The target is a PapB/FocB family fimbrial expression transcriptional regulator from Escherichia coli.

Target sequence: MASFEKIDEFDKELFCGEVDEMHFYLLVAVSSIHSKKIILAMKDYLVCGYSRKTVCEMHNVNNGYLSISLARLRRIHYYIKRMIPFYNIDENWGGNGLH

Starting antibody Fv, numbered sequentially along each chain: VH: DVQLQESGPSLVKPSQTLSLTCSVTGDRYTDMSMSWIRKFPGNRLEYMGYVSDDDNARYNPSLKSRISITRDTSKNQYYLDLNSVTTEDTATYYCANNRPVYWGQGTLVTVSA VL: DIVLTQSPATLSVTPGNSVSLSCRASQSVGYSLHWYQQKSHESPRLLIKYANQRESGIPSRFSGSGSGTDFTLSINSVETEDFGMYFCQQSISSPPTFGGGTKLEIK

A model of the two together, with the target as the first chain:
Amino acid sequence: MASFEKIDEFDKELFCGEVDEMHFYLLVAVSSIHSKKIILAMKDYLVCGYSRKTVCEMHNVNNGYLSISLARLRRIHYYIKRMIPFYNIDENWGGNGLH
Amino acid sequence: DVQLQESGPSLVKPSQTLSLTCSVTGDRYTDMSMSWIRKFPGNRLEYMGYVSDDDNARYNPSLKSRISITRDTSKNQYYLDLNSVTTEDTATYYCANNRPVYWGQGTLVTVSA
Amino acid sequence: DIVLTQSPATLSVTPGNSVSLSCRASQSVGYSLHWYQQKSHESPRLLIKYANQRESGIPSRFSGSGSGTDFTLSINSVETEDFGMYFCQQSISSPPTFGGGTKLEIK
Repeated sequence: MASFEKIDEFDKELFCGEVDEMHFYLLVAVSSIHSKKIILAMKDYLVCGYSRKTVCEMHNVNNGYLSISLARLRRIHYYIKRMIPFYNIDENWGGNGLH
Repeated sequence: DVQLQESGPSLVKPSQTLSLTCSVTGDRYTDMSMSWIRKFPGNRLEYMGYVSDDDNARYNPSLKSRISITRDTSKNQYYLDLNSVTTEDTATYYCANNRPVYWGQGTLVTVSA
Repeated sequence: DIVLTQSPATLSVTPGNSVSLSCRASQSVGYSLHWYQQKSHESPRLLIKYANQRESGIPSRFSGSGSGTDFTLSINSVETEDFGMYFCQQSISSPPTFGGGTKLEIK
């Protein structure tokens, strides 16, 4: 499983200040992360663009916990992207490719 | 509240580098990602790029060979450098953050010989 | 790049009347469409985020609707301070792009 040695692939997206707010909340919804404190910290980092240091101070969140939580969202994002082809309709298969 | 203020020259000659500074002040946290946007004569707006935490920067592909966006967190300042300007770069230049969205006042830069 | 087409380019209205401004995207942007107002000699101000969420401090006469490719900014009972430029902006795809604007002016 050489692809799982590439943690860098999980870190190539969902950067500080780049994430659409609706996209962020959808990722949170599928993540089963429920802590309001860490969710707001991740939102201020990924959506609003405050620095990592700032959101940890602002929300009283441990930096290690923030890192683990961000890694969870990035991993989910990575696999959702790899699922996209399974939701496309292919006309070559008569409209529905399920069999 | 956060306040953003652009500063720099109002006149730049063709082929030179346009250099602008965005200064951030306020009674709250000021260490944030910062975007640069410009408005051309005729009201067309163009997103130029941004810089974020760890000096990660992304640029509009139309500008990527000429643009540099950097920051100095110790001064709460963000910088735009646009190389090799032409008269087509004449515009009002704004800095803006993302959420809450604040825009600076804008600074008009005229590129002429 | 996602192209946003705003119509009409200019909209003349008598204060007190209601108007609607259109923004159409060249491909779906979901709900990631935002509306800005820019008055003469001022910087842009965010009015509506994510198609229909009014920003804090924006009067209730402003509302947004739509999703995907077709979006509307509505202003009920236009006031004299509402005249100026209105821009839509998408944030789902890089680079973010803006519409060409609608000028709202007094009739």

All structures and binding effects described here are computed, and none has been measured.

Step 1. The edit is heavy-chain Asp31 to Leu, in CDR-H1. The aspartate hydrogen-bonds to target Ser51, and their backbones also pair. True or false: relative to the parent (the best design so far), this edit is predicted to favor binding.

Prediction: False; it strongly disfavors binding. No reliable pose emerges, and the parent stays. Leucine's side chain cannot hydrogen-bond and probably suits this polar spot poorly.

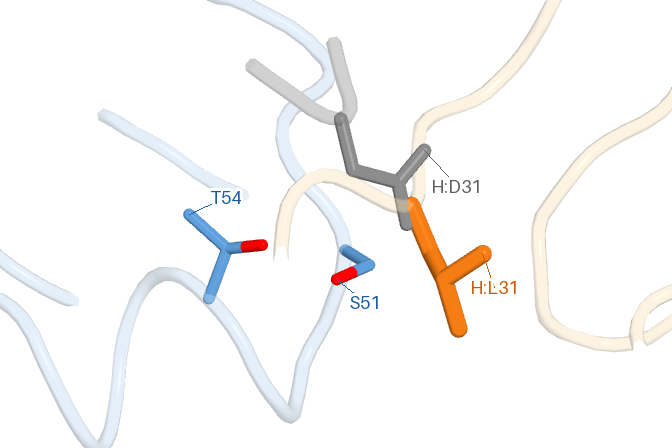
Heavy-chain Asp31 to Leu near target Ser51 and Thr54, with the old side chain gray, the new one orange and target residues blue. Dashes in these pictures mark polar contacts in a single prediction; some don't hold up in repeat predictions, and the text doesn't count them.

Step 2. The edits are heavy-chain Arg99 to Phe, in CDR-H3, and light-chain Ser32 to Val, in CDR-L1. The arginine has no stable contact, while the serine hydrogen-bonds to target Asp20. Is the variant predicted to strengthen or weaken binding?

Prediction: Weaken it greatly. The complex cannot be modelled with confidence, and both edits are dropped. Each replaces a polar side chain with a hydrophobic one, and either could be responsible.

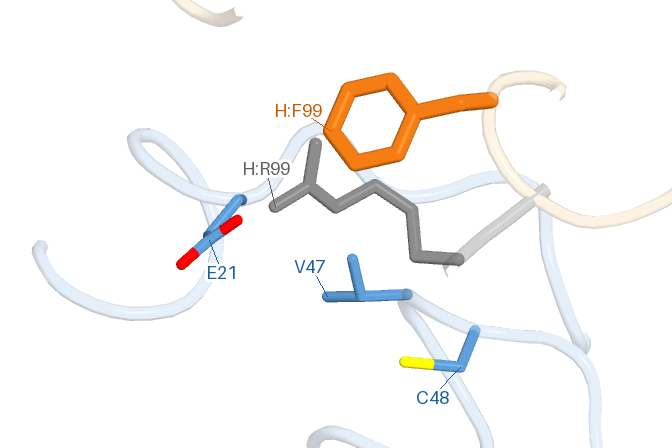
Heavy-chain Arg99 to Phe, laid onto the parent's pose near target Glu21, Val47 and Cys48.

Step 3. Heavy-chain Asn56, in CDR-H2, grazes target Phe15, and light-chain Tyr31, in CDR-L1, rests on target Met22. Would Asn56 to Asp with Tyr31 to Ser tighten or loosen the modelled grip?

Prediction: Loosen it sharply. With no dependable pose, the parent stays. An added negative charge near target Glu18 may be unwelcome, but the edits' effects are not separated.

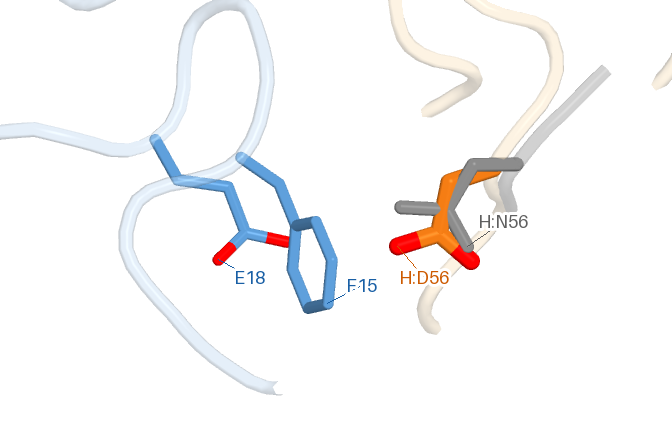
Heavy-chain Asn56 to Asp, laid onto the parent's pose near target Phe15 and Glu18.

Step 4. Heavy-chain Arg58, in CDR-H2, lies against target Phe15 and forms a salt bridge with target Glu18. Light-chain Tyr31 contacts target Met22. Statement: Arg58 to Ala with Tyr31 to Met would impair predicted recognition. True?

Prediction: True, severely. The variant finds no convincing pose and is discarded. Losing the salt bridge is a plausible cause, though the light-chain edit may contribute.

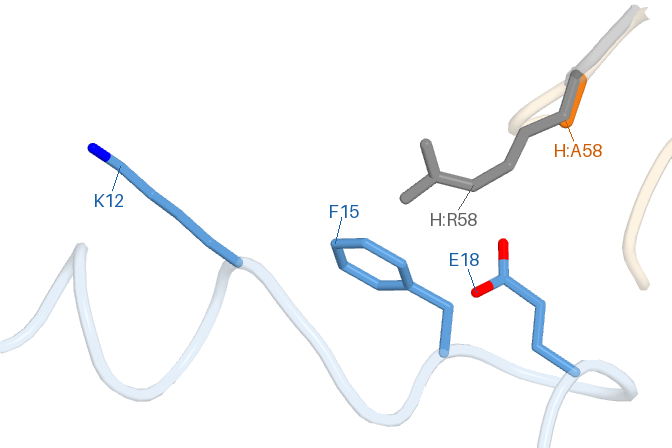
Heavy-chain Arg58 to Ala, laid onto the parent's pose near target Lys12, Phe15 and Glu18.

Step 5. Heavy-chain Tyr50, in CDR-H2, hydrogen-bonds to target Glu18. Light-chain Tyr50, in CDR-L2, covers target Asp20, Glu21 and Met22 and bonds to the Glu21 backbone. True or false: editing Tyr50 to His in both chains is predicted to favor binding.

Prediction: True, and both edits are carried forward. Heavy-chain His50 keeps the Glu18 bond, while light-chain His50 bonds to Asp20 and still touches Met22. As the pose shifts, light-chain Lys49 forms a salt bridge with Glu21 and heavy-chain Arg99 meets target Val47, but light-chain Ser32 and Ser91 release Asp20. Compact hydrogen-bond donors may suit these acidic residues, although neither histidine is tested alone.

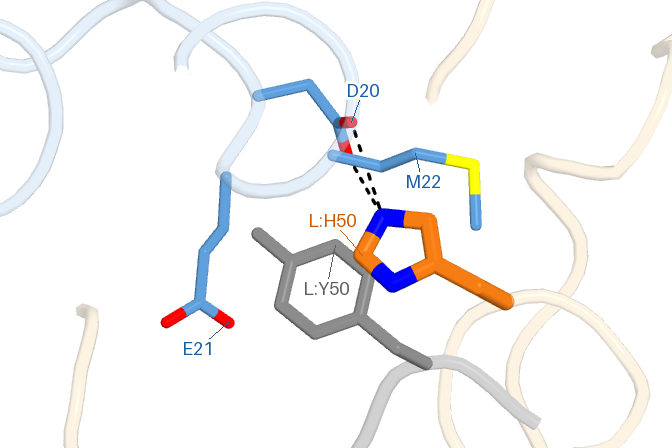
Light-chain Tyr50 to His beside target Asp20, Glu21 and Met22.

Step 6. Heavy-chain Ser52, in CDR-H2, hydrogen-bonds to the backbone of target Cys16. Is Ser52 to Tyr predicted to strengthen or weaken binding?

Prediction: Weaken it, so the serine stays. The tyrosine reaches target Phe15 and bonds to target Glu18, but the Cys16 bond disappears. The pose moves, and heavy-chain Asp31 leaves target Tyr50 and Thr54. The ring may be too bulky here, despite its new contacts.

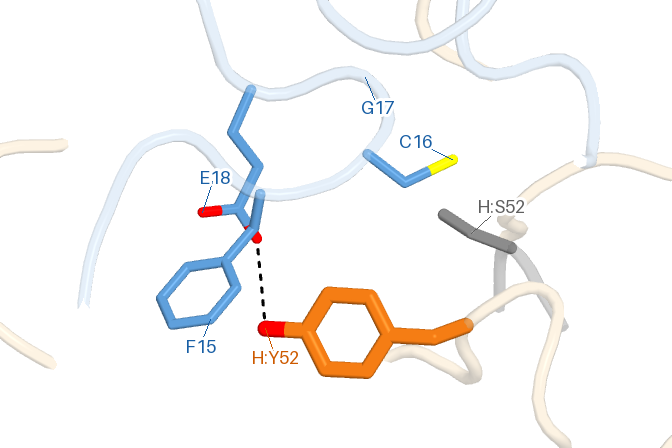
Heavy-chain Ser52 to Tyr beside target Phe15, Cys16, Gly17 and Glu18.

Step 7. Heavy-chain Ser33, in CDR-H1, pairs backbones with target Cys48, and heavy-chain Ser52 bonds to the target Cys16 backbone. Would Ser33 to Ala with Ser52 to Asp tighten or loosen the modelled grip?

Prediction: Loosen it, and neither edit is kept. In a shifted pose, Ala33 pairs with target Gly49 instead, and Asp52 touches Cys16 without bonding. Aspartate cannot donate a hydrogen bond as serine does, which may account for part of the loss.

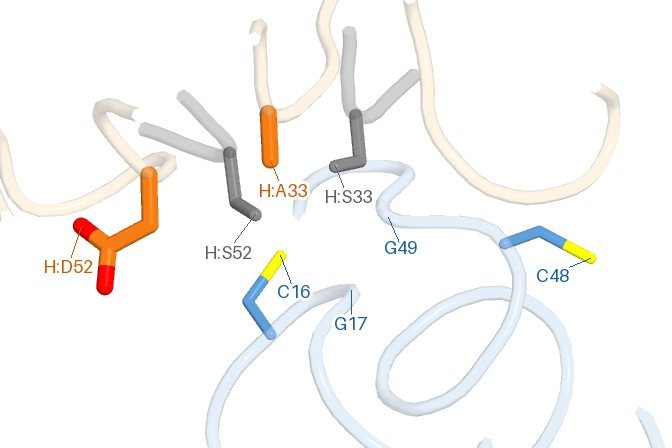
Heavy-chain Ser33 to Ala and Ser52 to Asp near target Cys16, Gly17, Cys48 and Gly49.

Step 8. Neither heavy-chain Asn56 nor light-chain Ser94, in CDR-L3, makes a consistent contact in the parent. Statement: Asn56 to Tyr with Ser94 to Arg would impair predicted recognition. True?

Prediction: Not true; recognition improves, and this becomes the parent. The pose adjusts, with Tyr56 against target Phe15 and Arg94 in a salt bridge with target Glu18. Aromatic packing and charge pairing could both help.

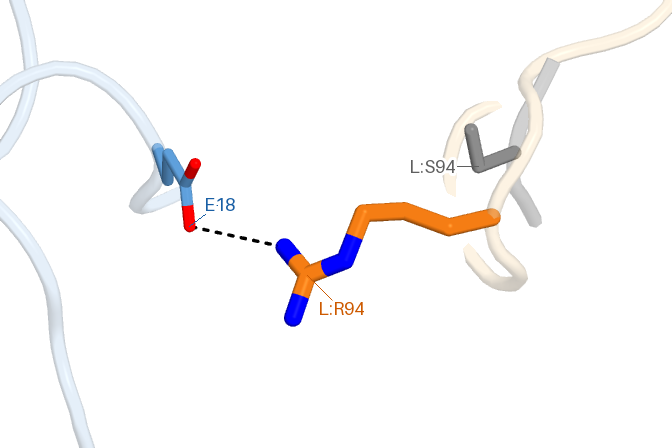
Light-chain Ser94 to Arg beside target Glu18.

Step 9. Light-chain Arg94 now forms a salt bridge with target Glu18. True or false: Arg94 to His is predicted to favor binding.

Prediction: False; it disfavors binding, so the arginine stays. Histidine makes no lasting contact, probably because it is shorter and mostly uncharged. This suggests that the arginine contributes to the gain in step 8.

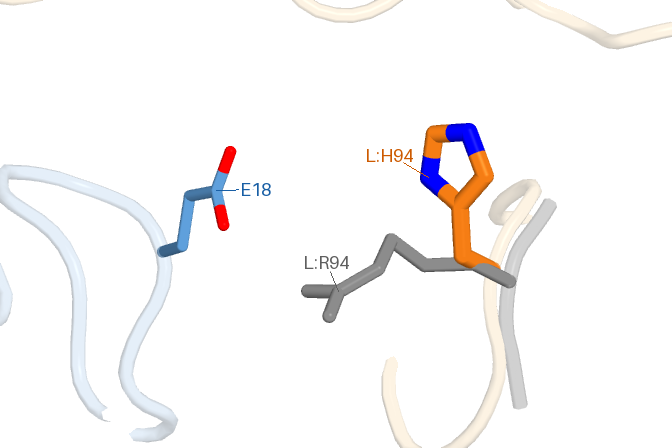
Light-chain Arg94 to His near target Glu18.

Step 10. Heavy-chain Asn98, in CDR-H3, hydrogen-bonds to the backbone of target Val47. Is Asn98 to Ala predicted to strengthen or weaken binding?

Prediction: Strengthen it, and the edit is carried forward. Alanine nestles against target Gly17 and Cys48. In the shifted pose, heavy-chain Asp31 leaves target Thr54 and pairs backbones with target Ser51, while heavy-chain Asp53 bonds to the target Arg52 backbone. The smaller side chain seems to allow a fit worth more than the lost hydrogen bond.

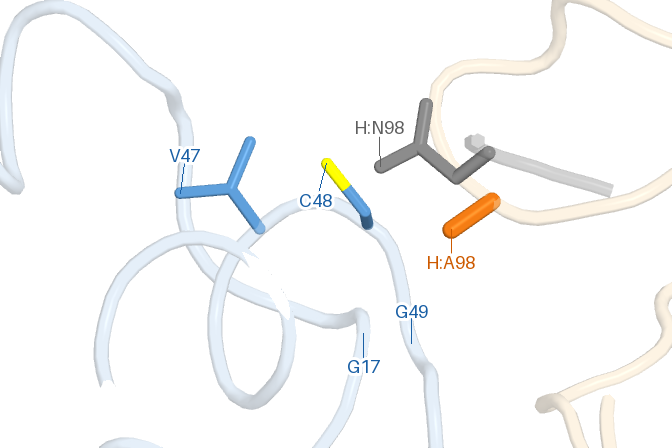
Heavy-chain Asn98 to Ala, with the old binder laid onto the new pose, near target Gly17, Val47, Cys48 and Gly49.

Step 11. Heavy-chain Tyr29, in CDR-H1, lies across target Tyr50, Thr54, Glu57 and Met58. Would Tyr29 to Leu tighten or loosen the modelled grip?

Prediction: Loosen it, so the tyrosine stays. Leucine reaches only target Tyr50. A broad ring is probably needed to cover the neighboring helix.

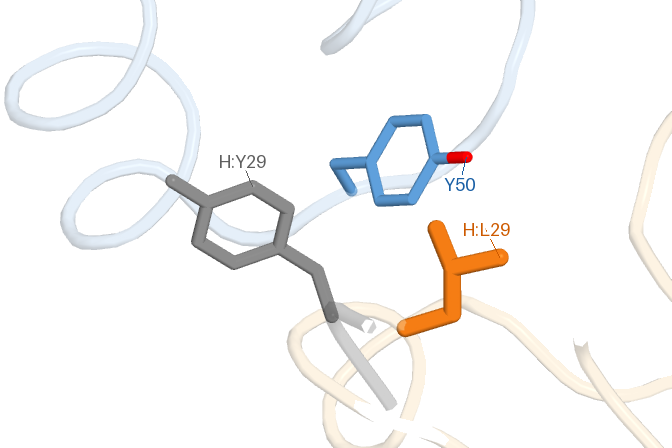
Heavy-chain Tyr29 to Leu, with the old binder laid onto the new pose, beside target Tyr50.

Step 12. In the current parent, light-chain Ser91, in CDR-L3, again hydrogen-bonds to target Asp20. Statement: Ser91 to Gly would impair predicted recognition. True?

Prediction: Not true; recognition stays about steady, and the parent is retained. Glycine loses the bond, while heavy-chain Arg58 gains contact with target Phe15. The bond may be dispensable because Asp20 has other light-chain partners.

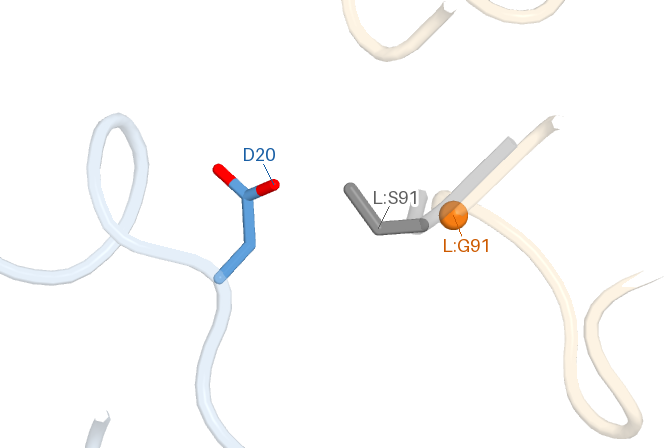
Light-chain Ser91 to Gly near target Asp20.

Step 13. Heavy-chain Asp54, in CDR-H2, has no regular partner, while heavy-chain Arg58 forms a salt bridge with target Glu18. True or false: Asp54 to Tyr with Arg58 to Leu is predicted to favor binding.

Prediction: False; it strongly disfavors binding. No trustworthy pose is found, and both edits are dropped. The echo of step 4 points toward Arg58, though neither step changes it alone.

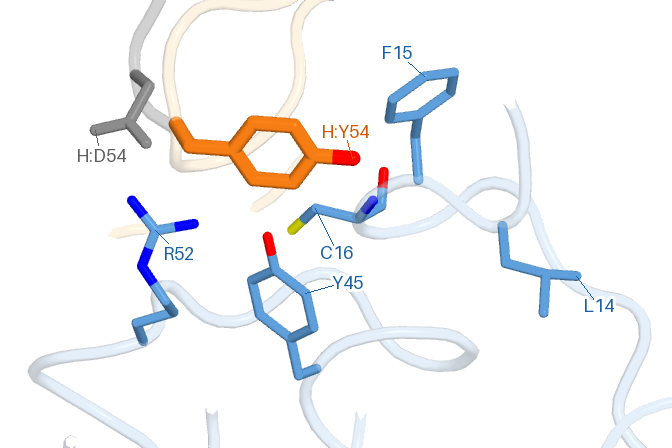
Heavy-chain Asp54 to Tyr, laid onto the parent's pose near target Leu14, Phe15, Cys16, Tyr45 and Arg52.

Step 14. The edits are heavy-chain Tyr102 to Phe, in CDR-H3, and light-chain Ser91 to Glu. The tyrosine brushes target Tyr50, and the serine bonds to target Asp20. Is the variant predicted to strengthen or weaken binding?

Prediction: Weaken it, so the parent stays. Phe102 makes no stable contact, Glu91 sits close to Asp20, and some heavy-chain bonds to the target backbone are lost. Since glycine is tolerated at light-chain position 91, charge repulsion is a likelier cause than the missing hydroxyl, though Phe102 may contribute.

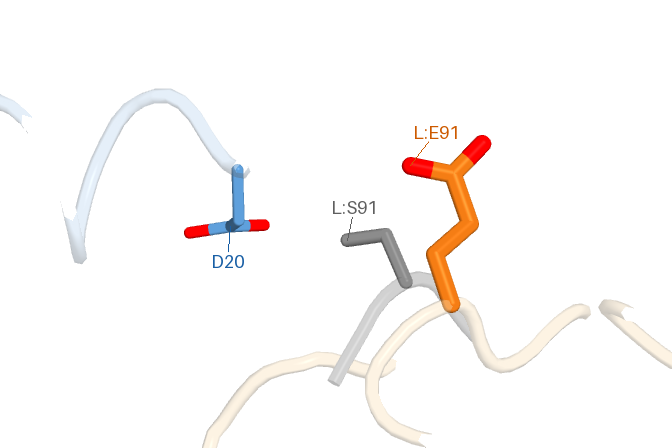
Light-chain Ser91 to Glu beside target Asp20.

Step 15. Heavy-chain Asp54 has no settled contact, and light-chain Tyr31 rests on target Met22. Would Asp54 to Glu with Tyr31 to Ser tighten or loosen the modelled grip?

Prediction: Neither, likely, and the edits are not kept. Glu54 just reaches target Arg52, and Ser31 loses Met22. That packing appears optional here, which casts suspicion on the heavy-chain edits in steps 3 and 4, although their parent differs.

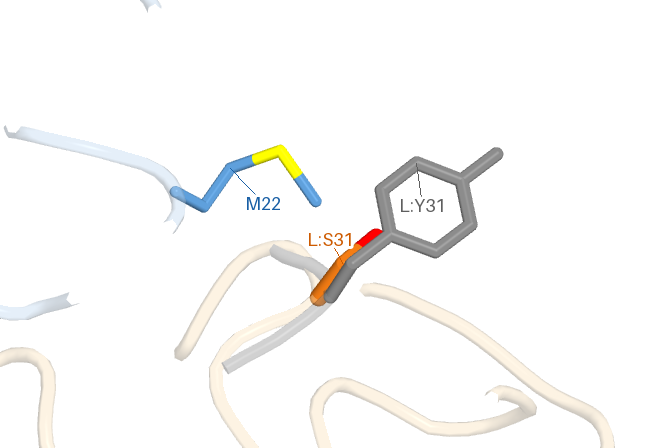
Light-chain Tyr31 to Ser near target Met22.

Step 16. Heavy-chain Asp31 holds target Ser51 through backbone and side chain, while light-chain Gln53, in CDR-L2, skims target Met22. Statement: Asp31 to Gly with Gln53 to Trp would impair predicted recognition. True?

Prediction: True, and both edits are dropped. Trp53 settles against Met22, but Gly31 loses the Ser51 bonds and only grazes target Gly49 and Tyr50. Together with step 1, this suggests that the aspartate matters, although the tryptophan's effect is unresolved.

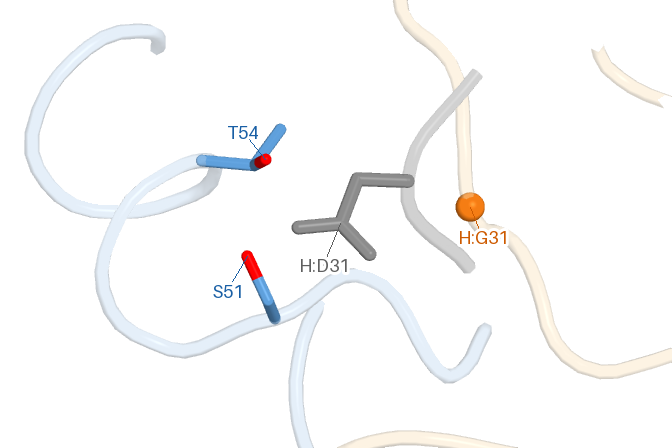
Heavy-chain Asp31 to Gly near target Ser51 and Thr54.

Step 17. Heavy-chain Tyr29 spans target Tyr50, Thr54, Glu57 and Met58. True or false: Tyr29 to Phe is predicted to favor binding.

Prediction: False; binding is about unchanged, and the parent stays. Phenylalanine loses target Tyr50 but keeps the helix contacts that leucine gives up. The ring therefore seems more important than the hydroxyl.

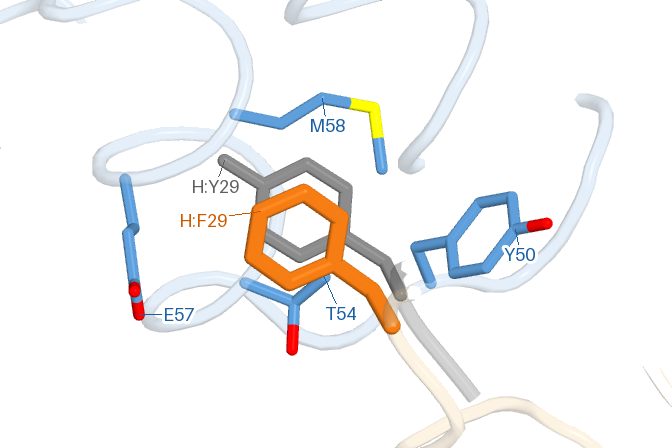
Heavy-chain Tyr29 to Phe near target Tyr50, Thr54, Glu57 and Met58.

Step 18. Heavy-chain Ser52 touches target Cys16. Heavy-chain Asp53 sits against target Cys16, Tyr45 and Ser51 and bonds to the target Arg52 backbone. Is Ser52 to His with Asp53 to Tyr predicted to strengthen or weaken binding?

Prediction: Weaken it greatly, so neither edit is kept. His52 bonds to the Cys16 backbone and target Glu18, while Tyr53 keeps the packing but loses the Arg52 bond. Heavy-chain Asp31 loses its backbone pairing with Ser51, and heavy-chain Tyr56 leaves target Phe15. The added rings probably crowd this loop.

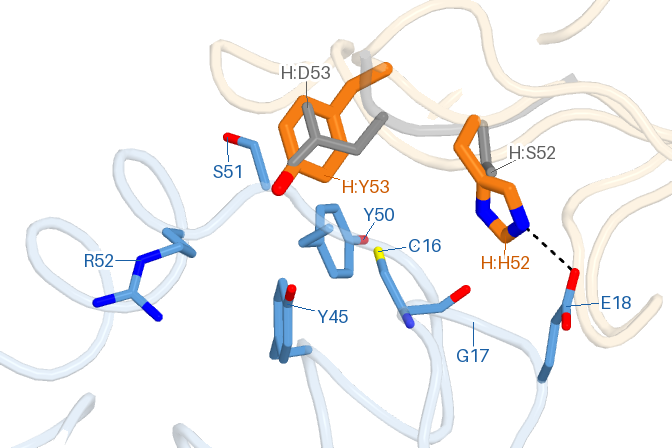
Heavy-chain Ser52 to His and Asp53 to Tyr, with the old binder laid onto the new pose, near target Cys16, Glu18, Tyr45, Ser51 and Arg52.

The best design overall comes from step 10. It carries heavy-chain Tyr50 to His, Asn56 to Tyr and Asn98 to Ala, with light-chain Tyr50 to His and Ser94 to Arg. It is predicted to bind far better than the start, through a confidently modelled interface.

Final sequence: VH: DVQLQESGPSLVKPSQTLSLTCSVTGDRYTDMSMSWIRKFPGNRLEYMGHVSDDDYARYNPSLKSRISITRDTSKNQYYLDLNSVTTEDTATYYCANARPVYWGQGTLVTVSA VL: DIVLTQSPATLSVTPGNSVSLSCRASQSVGYSLHWYQQKSHESPRLLIKHANQRESGIPSRFSGSGSGTDFTLSINSVETEDFGMYFCQQSISRPPTFGGGTKLEIK

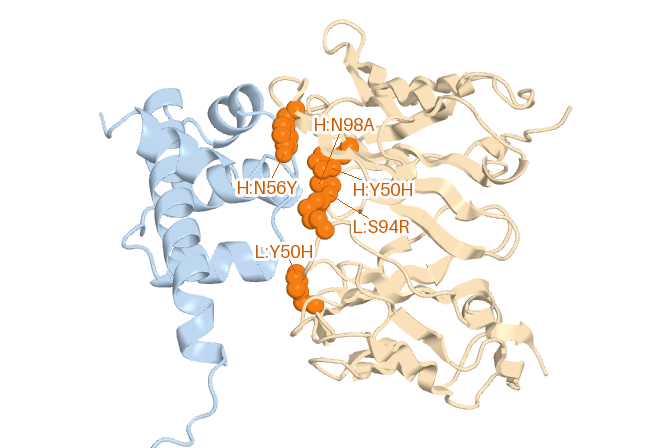
The final complex, with the target pale blue, the binder pale orange and the side chains that differ from the start as orange spheres.

The predictions favor positive charges and hydrogen-bond donors facing the target's acidic residues. Target Glu18 is met by heavy-chain His50 and Arg58 and by light-chain Arg94, though the last only packs against it in the final model. Target Asp20 takes bonds from light-chain Ser32, His50 and the apparently optional Ser91. Target Glu21 pairs with heavy-chain Arg99 and light-chain Lys49.

Along target Cys16, Gly17 and Cys48 to Arg52, the predictions favor small side chains: heavy-chain Ser33, Ser52 and Ala98, with Asp31 and Asp53 supplying hydrogen bonds. Aromatic rings suit heavy-chain position 29, over the target helix, and probably heavy-chain position 56, against target Phe15. Packing on target Met22 seems less important.

The predictions advise against bulk at heavy-chain positions 52 and 53, new negative charges near target Glu18 or Asp20, and replacing heavy-chain Asp31, heavy-chain Arg58 or light-chain Arg94. Several of these cautions rest on paired edits and remain tentative.